Side-chain requirements of a minibinder against nucleoside 2-deoxyribosyltransferase

The target is nucleoside 2-deoxyribosyltransferase, an enzyme that moves deoxyribose between nucleobases. The site considered here is largely helical, with a nonpolar patch bordered by polar and charged side chains.

Target sequence: MKIYIAGPMTGVANDNRDTFNQVAKSLTGRGYIVLNPAALPPGLTQHQYMDICFAMLRAADCIFLLPGWKHSAGATAEYHYGYKMAIPTFNDLDTMPVIEQTINPTLA

Starting design, a minibinder of 63 residues: SALEELEEAVRRDFEIKKPNASPEERQHGLKFARALFETVKGSMGKRALIARVLKYVAKIFLQ

The two are predicted to dock like this:
């Protein structure tokens, strides 16, 4: 199951990357395939960043909303995307299901 | 303003492409457009910005 992390970056210390990365690590430990905007390199324009992030969001099965997302225009746009696509949205790690995946189909 | 121009264009596109959209769906489309405009308004010119936001609105809300 693929999950996209949405939240404030602009105007937060280090673009809030520590928060994004910590949540990504927790979700990975719960078996999610994490699509993390904080993994993108610096130096993109905002419209390039937007295009890549929406490509990640279109691939996601659900969204995790970080604290303060309502004050982020980018995260707010992504919230309304999730509404239109009727995909699950979470805001609390403790409420999320743990995904137990059978990984490693052995071909030989 | 550029934002007012965008909002008018979004409303017009809803009337043309999805005239049966509910008030709730229209509001979410407008809020999406407004939020996306604010995200990227500093990285491109006014007309390019409006066109790009309308392209996303059409893909997501007006299919």
């Amino acid at each position: 199951m693929k999950i996209y992390i949405a939240g404030p970056m602009t105007g937060v210390a280090n673009d809030n990357r520590d928060t994004f990365n910590q949540v990504a690590k927790s979700l990975t430990g719960r078996g999610y395939i994490v699509l993390n905007p904080a993994a993108l390199p610096p130096g993109l324009t905002q419209h390039q960043y937007m295009d890549i992030c929406f490509a990640m969001l279109r691939a996601a099965d659900c969204i995790f909303l970080l604290p303060g997302w309502k004050h982020s225009a980018g995260a707010t746009a992504e919230y309304h995307y999730g509404y239109k696509m009727a995909i699950p949205t979470f805001n609390d790690l403790d409420t999320m299901p743990v995904i137990e995946q059978t990984i490693n189909p052995t071909l030989a | 303003s550029a934002l007012e121009e965008l909002e008018e264009a979004v409303r017009r596109d809803f009337e043309i492409k999805k005239p049966n959209a509910s008030p709730e769906e229209r509001q979410h489309g407008l809020k999406f457009a407004r939020a996306l405009f604010e995200t990227v308004k500093g990285s491109m010119g006014k007309r390019a910005l409006i066109a790009r936001v309308l392209k996303y609105v059409a893909k997501i809300f007006l299919q």

All structures and effects on binding described here are computed, not measured. The binder's second helix lies across target M50, F54, A77 and H80, while its third reaches target D51, Y81 and K84. Each mutant is made from, and compared with, the best design so far, called the template. Mutations always refer to the binder.

R52W+Y56F alters the partners of target D51: binder R52 forms a salt bridge with it, and binder Y56 hydrogen-bonds to it while resting on target F54. Under these mutations, predicted affinity goes down, and the template is retained. No reliable complex emerges. Losing the charge and the hydroxyl that serve D51 is a plausible cause, although their effects cannot be separated.

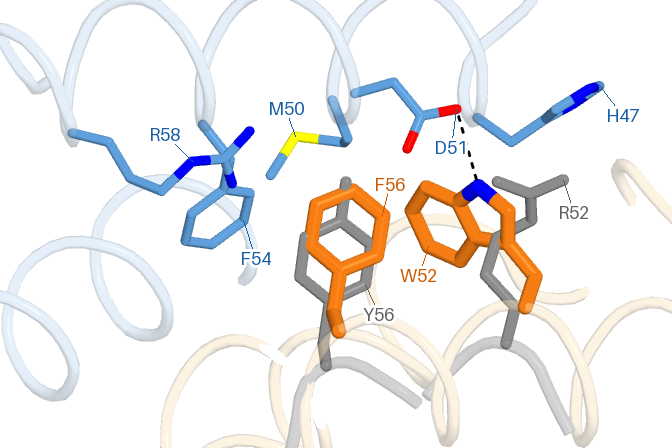
R52W+Y56F is shown near target D51 and F54, with old side chains in gray, new ones in orange and target residues in blue. In every panel, a dashed line is a polar contact in that particular model; the discussion ignores those that don't recur across predictions.

T39E replaces a second-helix threonine that touches target G74 and hydrogen-bonds to its backbone. This mutant is predicted to be much the stronger binder and becomes the template. E39 keeps those interactions, adds a hydrogen bond to target Q46 and lies against target M50 and A73. The longer side chain apparently reaches a polar partner that threonine cannot, while its methylenes cover nonpolar surface.

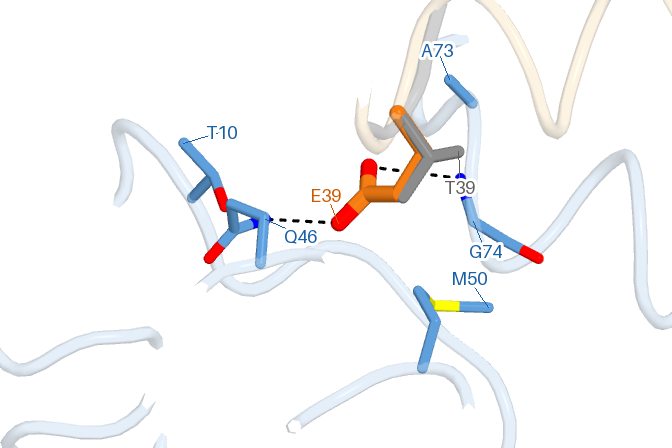
T39E is shown among target Q46, M50, A73 and G74.

H28I+E39V changes that glutamate together with a second-helix histidine, which hydrogen-bonds to target H80 and leans on both it and target Y83. When these mutations enter the binder, expected affinity falls steeply, and they are discarded. The binding mode is uncertain, but neither new side chain could supply the former hydrogen bonds.

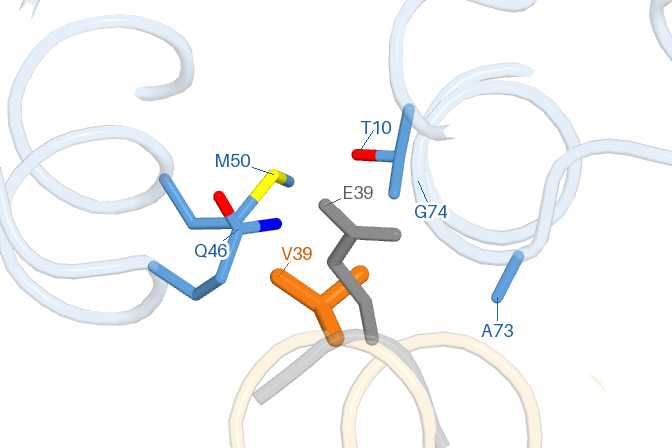
E39V is overlaid on the template's pose near target Q46, M50 and G74.

H28I alone changes the contact with target H80 and Y83 while leaving binder E39 in place. Modelled binding suffers badly, and no dependable placement is found. The histidine, which stays, thus matters in its own right, probably because it offers both a flat ring and a hydrogen-bonding nitrogen.

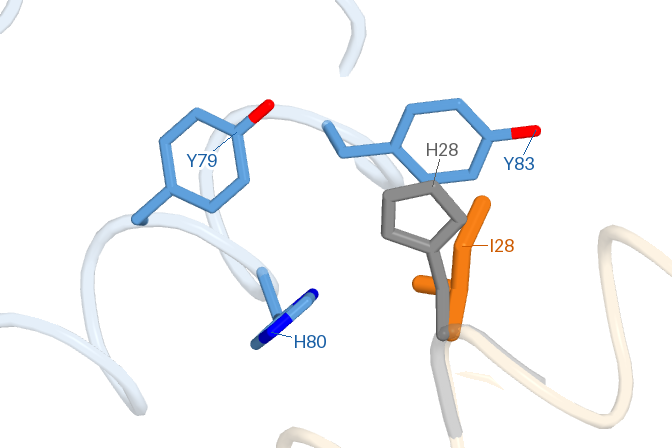
H28I is overlaid on the template's pose beside target Y79, H80 and Y83.

F32Y+E39N adds a hydroxyl to the second-helix ring that sits against target F54, A77 and H80, and shortens the residue reaching target Q46 and G74. According to the structural model, the pair greatly decreases binding, so it is dropped. With the complex unresolved, a buried hydroxyl and an amide with too little reach are both possible explanations.

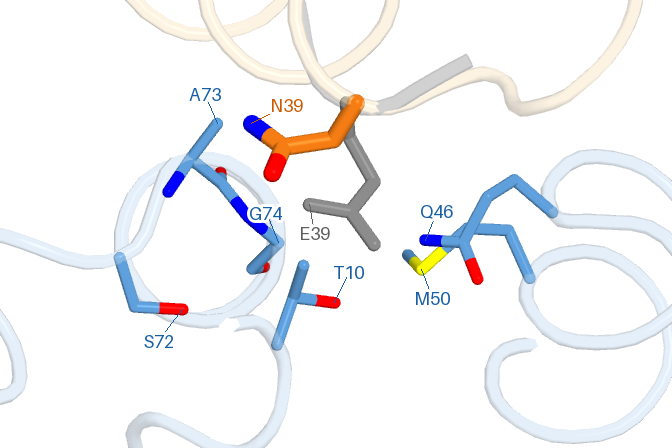
E39N is overlaid on the template's pose near target Q46, A73 and G74.

E25R reverses the charge of a second-helix residue that forms a salt bridge with target K84. Under this mutation, predicted affinity drops sharply, and E25 is kept. No convincing arrangement is obtained, presumably because attraction to the lysine has become repulsion.

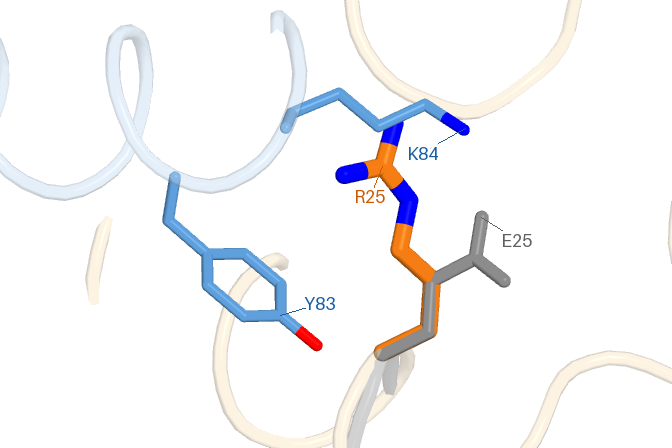
E25R is overlaid on the template's pose beside target Y83 and K84.

F32D puts a small acid in place of the ring contacting target F54, A77 and H80. The mutant is expected to be a far weaker binder than the template and is set aside. Its position is undetermined, but aspartate would likely leave a cavity and bring a charge onto nonpolar surface.

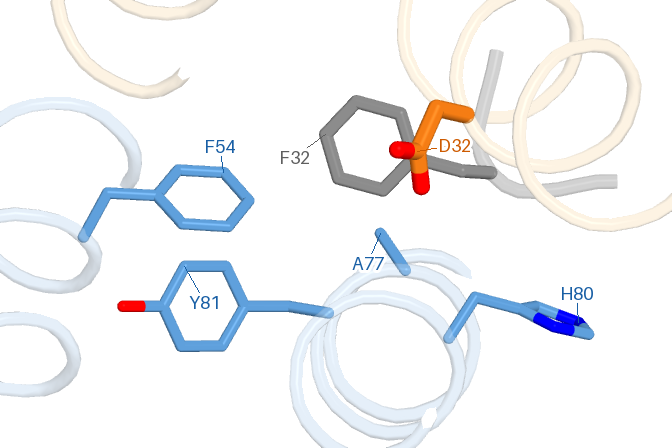
F32D is overlaid on the template's pose among target F54, A77, H80 and Y81.

A35V+F61L enlarges a second-helix alanine lying against target A73, T76 and A77, and removes a third-helix ring touching target H80 and K84. With both introduced, computed affinity falls a long way, and neither is kept. The model settles on no clear complex. Valine may crowd a close approach between helices, or leucine may fail to replace the ring's packing.

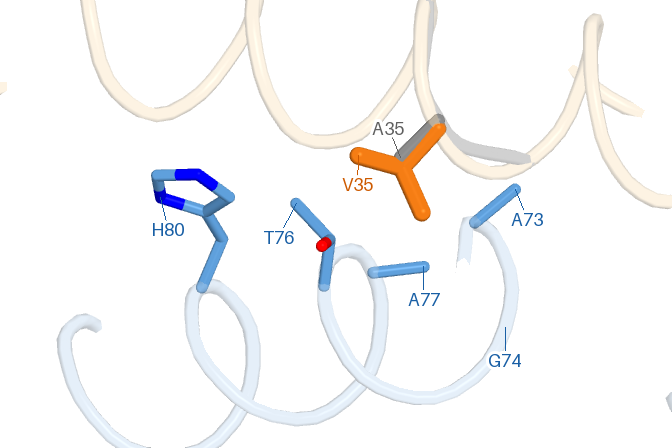
A35V is overlaid on the template's pose against target A73, T76 and A77.

S43A removes the hydroxyl from a serine at the end of the second helix, which touches target Q46 and hydrogen-bonds with the side chain and backbone of target H47. Predicted binding suffers severely, so the serine remains. Although the new contacts are unknown, the result suggests that the hydroxyl helps fasten this end of the helix.

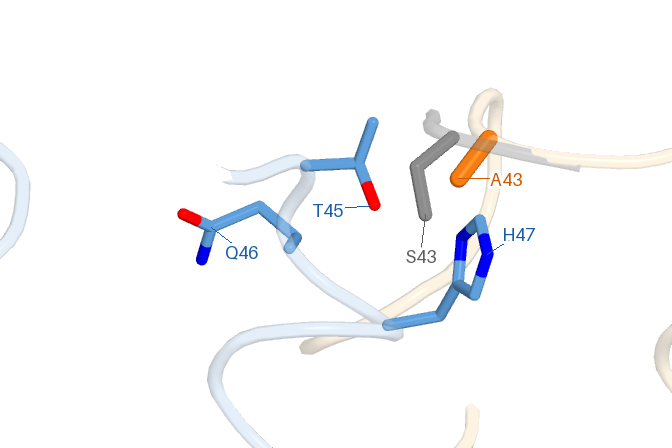
S43A is overlaid on the template's pose near target T45, Q46 and H47.

D13E+R52Y combines a change in the first helix, at a residue without persistent target contact, with replacement of the arginine paired with target D51. According to the model, it greatly increases binding, and both mutations join T39E in the template. Y52 lies against target H47 and D51, hydrogen-bonding to D51 and to the backbone of H47, while binder S43 loses its packing against target Q46. Tyrosine's combination of ring and hydroxyl is the likelier source of the gain, since E13 still does not engage the target, but neither mutation is tested alone.

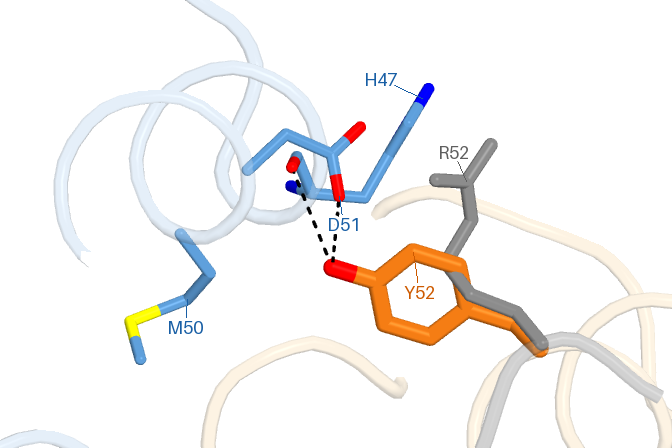
R52Y is shown with target H47, M50 and D51.

A2T changes a residue at the start of the first helix that has no lasting contact with the target. Under this mutation, predicted affinity goes down markedly, the binding mode becomes uncertain, and the template stands. Interface contacts do not explain the result.

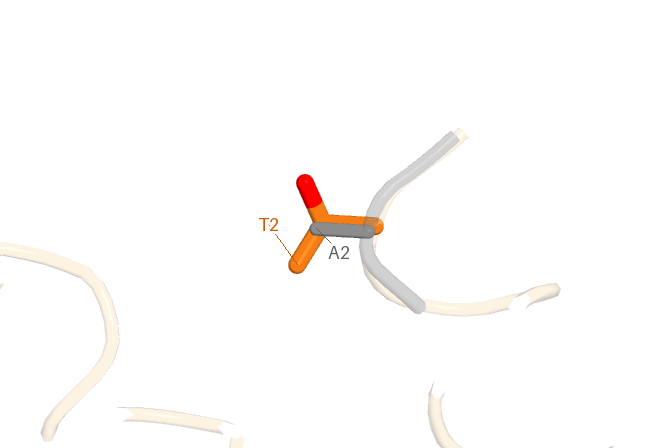
A2T is overlaid on the template's pose, with no target residue close enough to draw.

A48K places a long, positive side chain at a third-helix position that also lacks a regular target partner. The mutant is modelled as much the weaker binder and is not retained. It cannot be placed reliably, and the contacts again offer no reason.

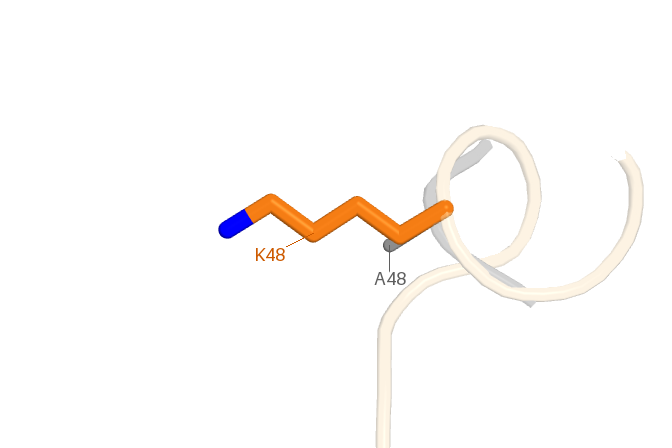
A48K is overlaid on the template's pose, with no target residue in range.

K18R+F61T alters a loop lysine near the similarly charged target K84, along with the ring resting on target H80 and K84. When the pair is introduced, expected affinity falls substantially, and it is rejected. The binder adopts a different pose in which neither new residue holds a target contact. Both mutants lacking F61 fare poorly, which suggests that the ring matters, though each carries another mutation.

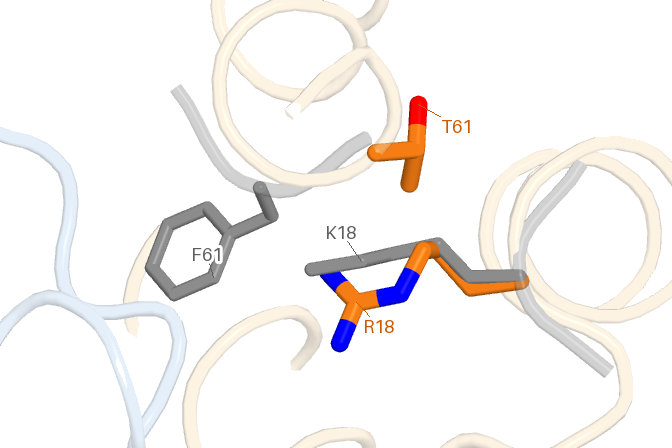
K18R+F61T is shown with the old binder laid onto the new pose and no target residue near enough to draw.

K31G+K59M removes a second-helix lysine lying against target H80 and a third-helix lysine close to the positive target R58. Predicted binding is essentially unaffected, and the template is unchanged. G31 and M59 only graze those respective partners, while binder H28 gains contact with target Y79. Either the lysines contribute little, or lost packing is offset by the new contact and reduced repulsion.

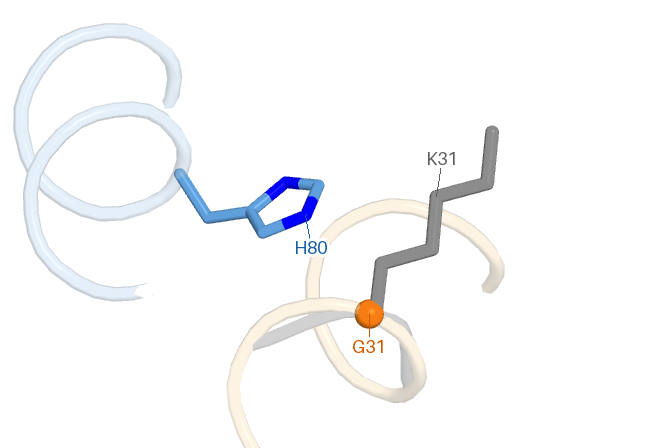
K31G is shown beside target H80.

P23E replaces a proline early in the second helix that makes no consistent target contact. In the model, it leaves binding about the same and is not carried forward. E23 likewise finds no partner, which may explain the tolerance, although binder F32 loses its contact with target H80.

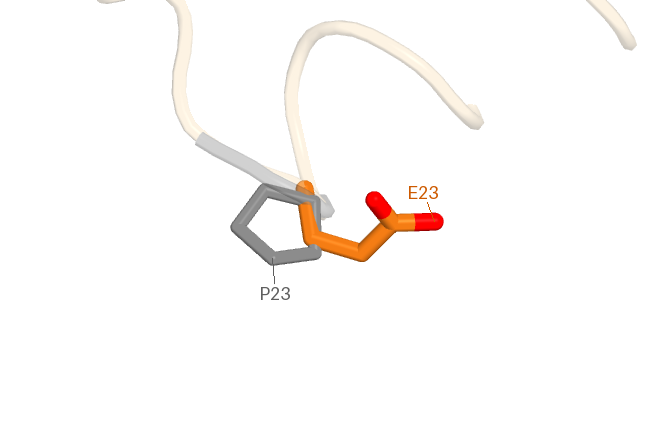
P23E is shown with no target residue close enough to draw.

H28I+F32Y changes the histidine contacting target H80 and Y83 and the phenylalanine contacting target F54, A77 and H80. Under the combination, computed affinity drops steeply, no trustworthy complex results, and the template is kept. H28I is already very damaging alone, so this says little about tyrosine at position 32.

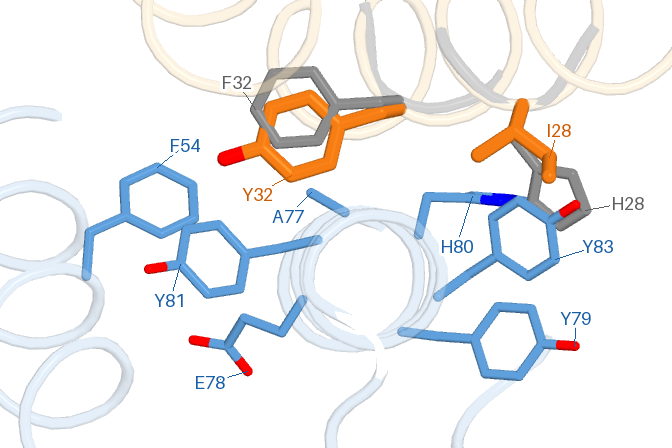
H28I+F32Y is overlaid on the template's pose near target F54, A77, H80 and Y83.

S43Y+Y52H replaces the serine hydrogen-bonded to target H47 and the tyrosine bridging target H47 and D51. The mutant is predicted to bind far more weakly and is discarded. Y43 rests against target T45 and H47, and H52 against H47, but the hydrogen bonds from both positions disappear, as does the contact of position 52 with D51. Packing alone seems a poor substitute here, though the share of each mutation is unknown.

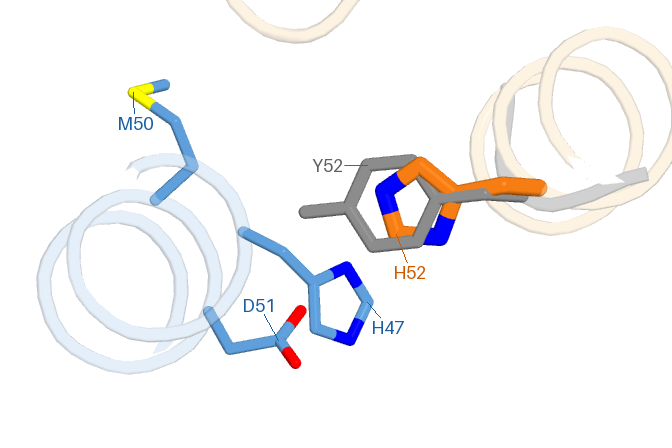
Y52H is shown with target H47, M50 and D51.

Y56N shortens the third-helix residue that hydrogen-bonds to target D51 and covers target F54. With asparagine in place, expected affinity falls heavily, so Y56 stays. The geometry is unresolved, but asparagine is probably too short to serve both partners.

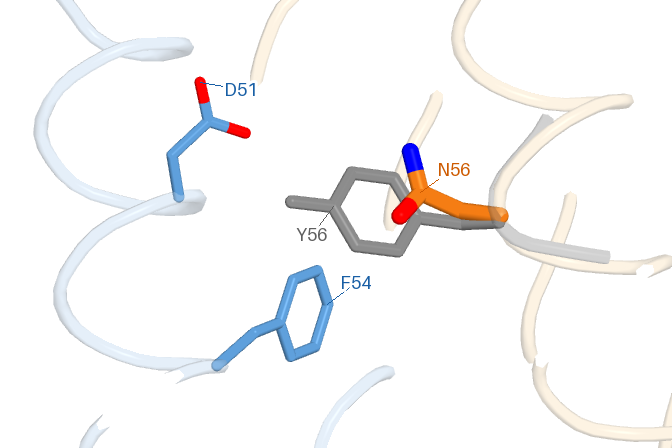
Y56N is overlaid on the template's pose beside target D51 and F54.

E38A trims a second-helix glutamate that touches target A73. Modelled binding suffers greatly, with no well-defined complex, and the mutation is dropped. Lost packing may contribute, but so modest a contact hardly explains the size of the effect.

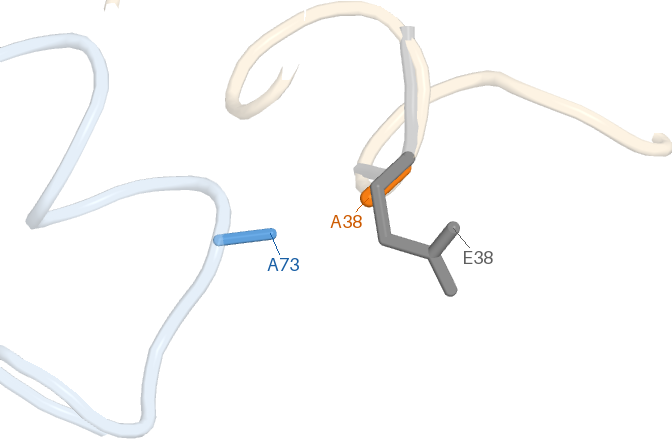
E38A is overlaid on the template's pose beside target A73.

The best design overall carries D13E+T39E+R52Y and is predicted to bind far better than the starting design, with a confidently modelled interface.

Final sequence: SALEELEEAVRREFEIKKPNASPEERQHGLKFARALFEEVKGSMGKRALIAYVLKYVAKIFLQ

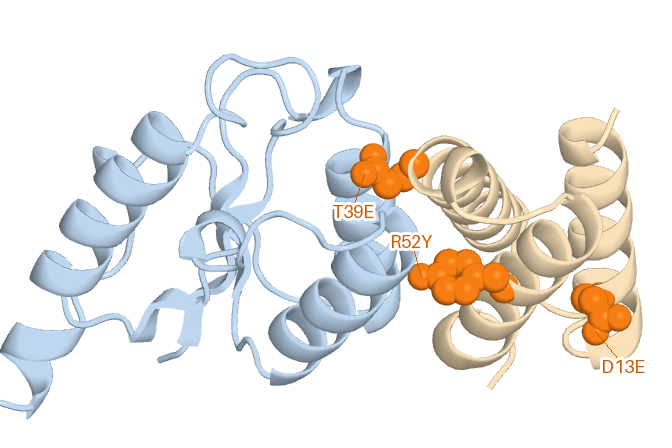
The final complex is shown with the target in pale blue, the binder in pale orange and the side chains of D13E+T39E+R52Y as orange spheres.

The predictions favor a binder with a nonpolar center surrounded by side chains that both pack and hydrogen-bond. In the center, binder F32, A35, L36 and V40 cover target M50, F54 and A77, with an aromatic ring preferred over an acid at 32 and possibly a small residue needed at 35. On one side, glutamate at 39 reaches target Q46 and the G74 backbone, serine at 43 holds target H47, and tyrosines at 52 and 56 converge on target D51. On the other, histidine at 28 engages target H80 and Y83, an acid at 25 complements target K84, and phenylalanine at 61 probably adds useful packing.

The same predictions argue against a positive charge at binder position 25, an acid in the nonpolar center, and replacements that give up the hydrogen bonds of positions 28, 39, 43, 52 or 56. Binder P23 appears tolerant of change, as do K31 and K59 when mutated together. Binder A2, E38 and A48 are best retained, since little or no contact with the target does not guarantee that a residue can be changed without a cost in predicted binding.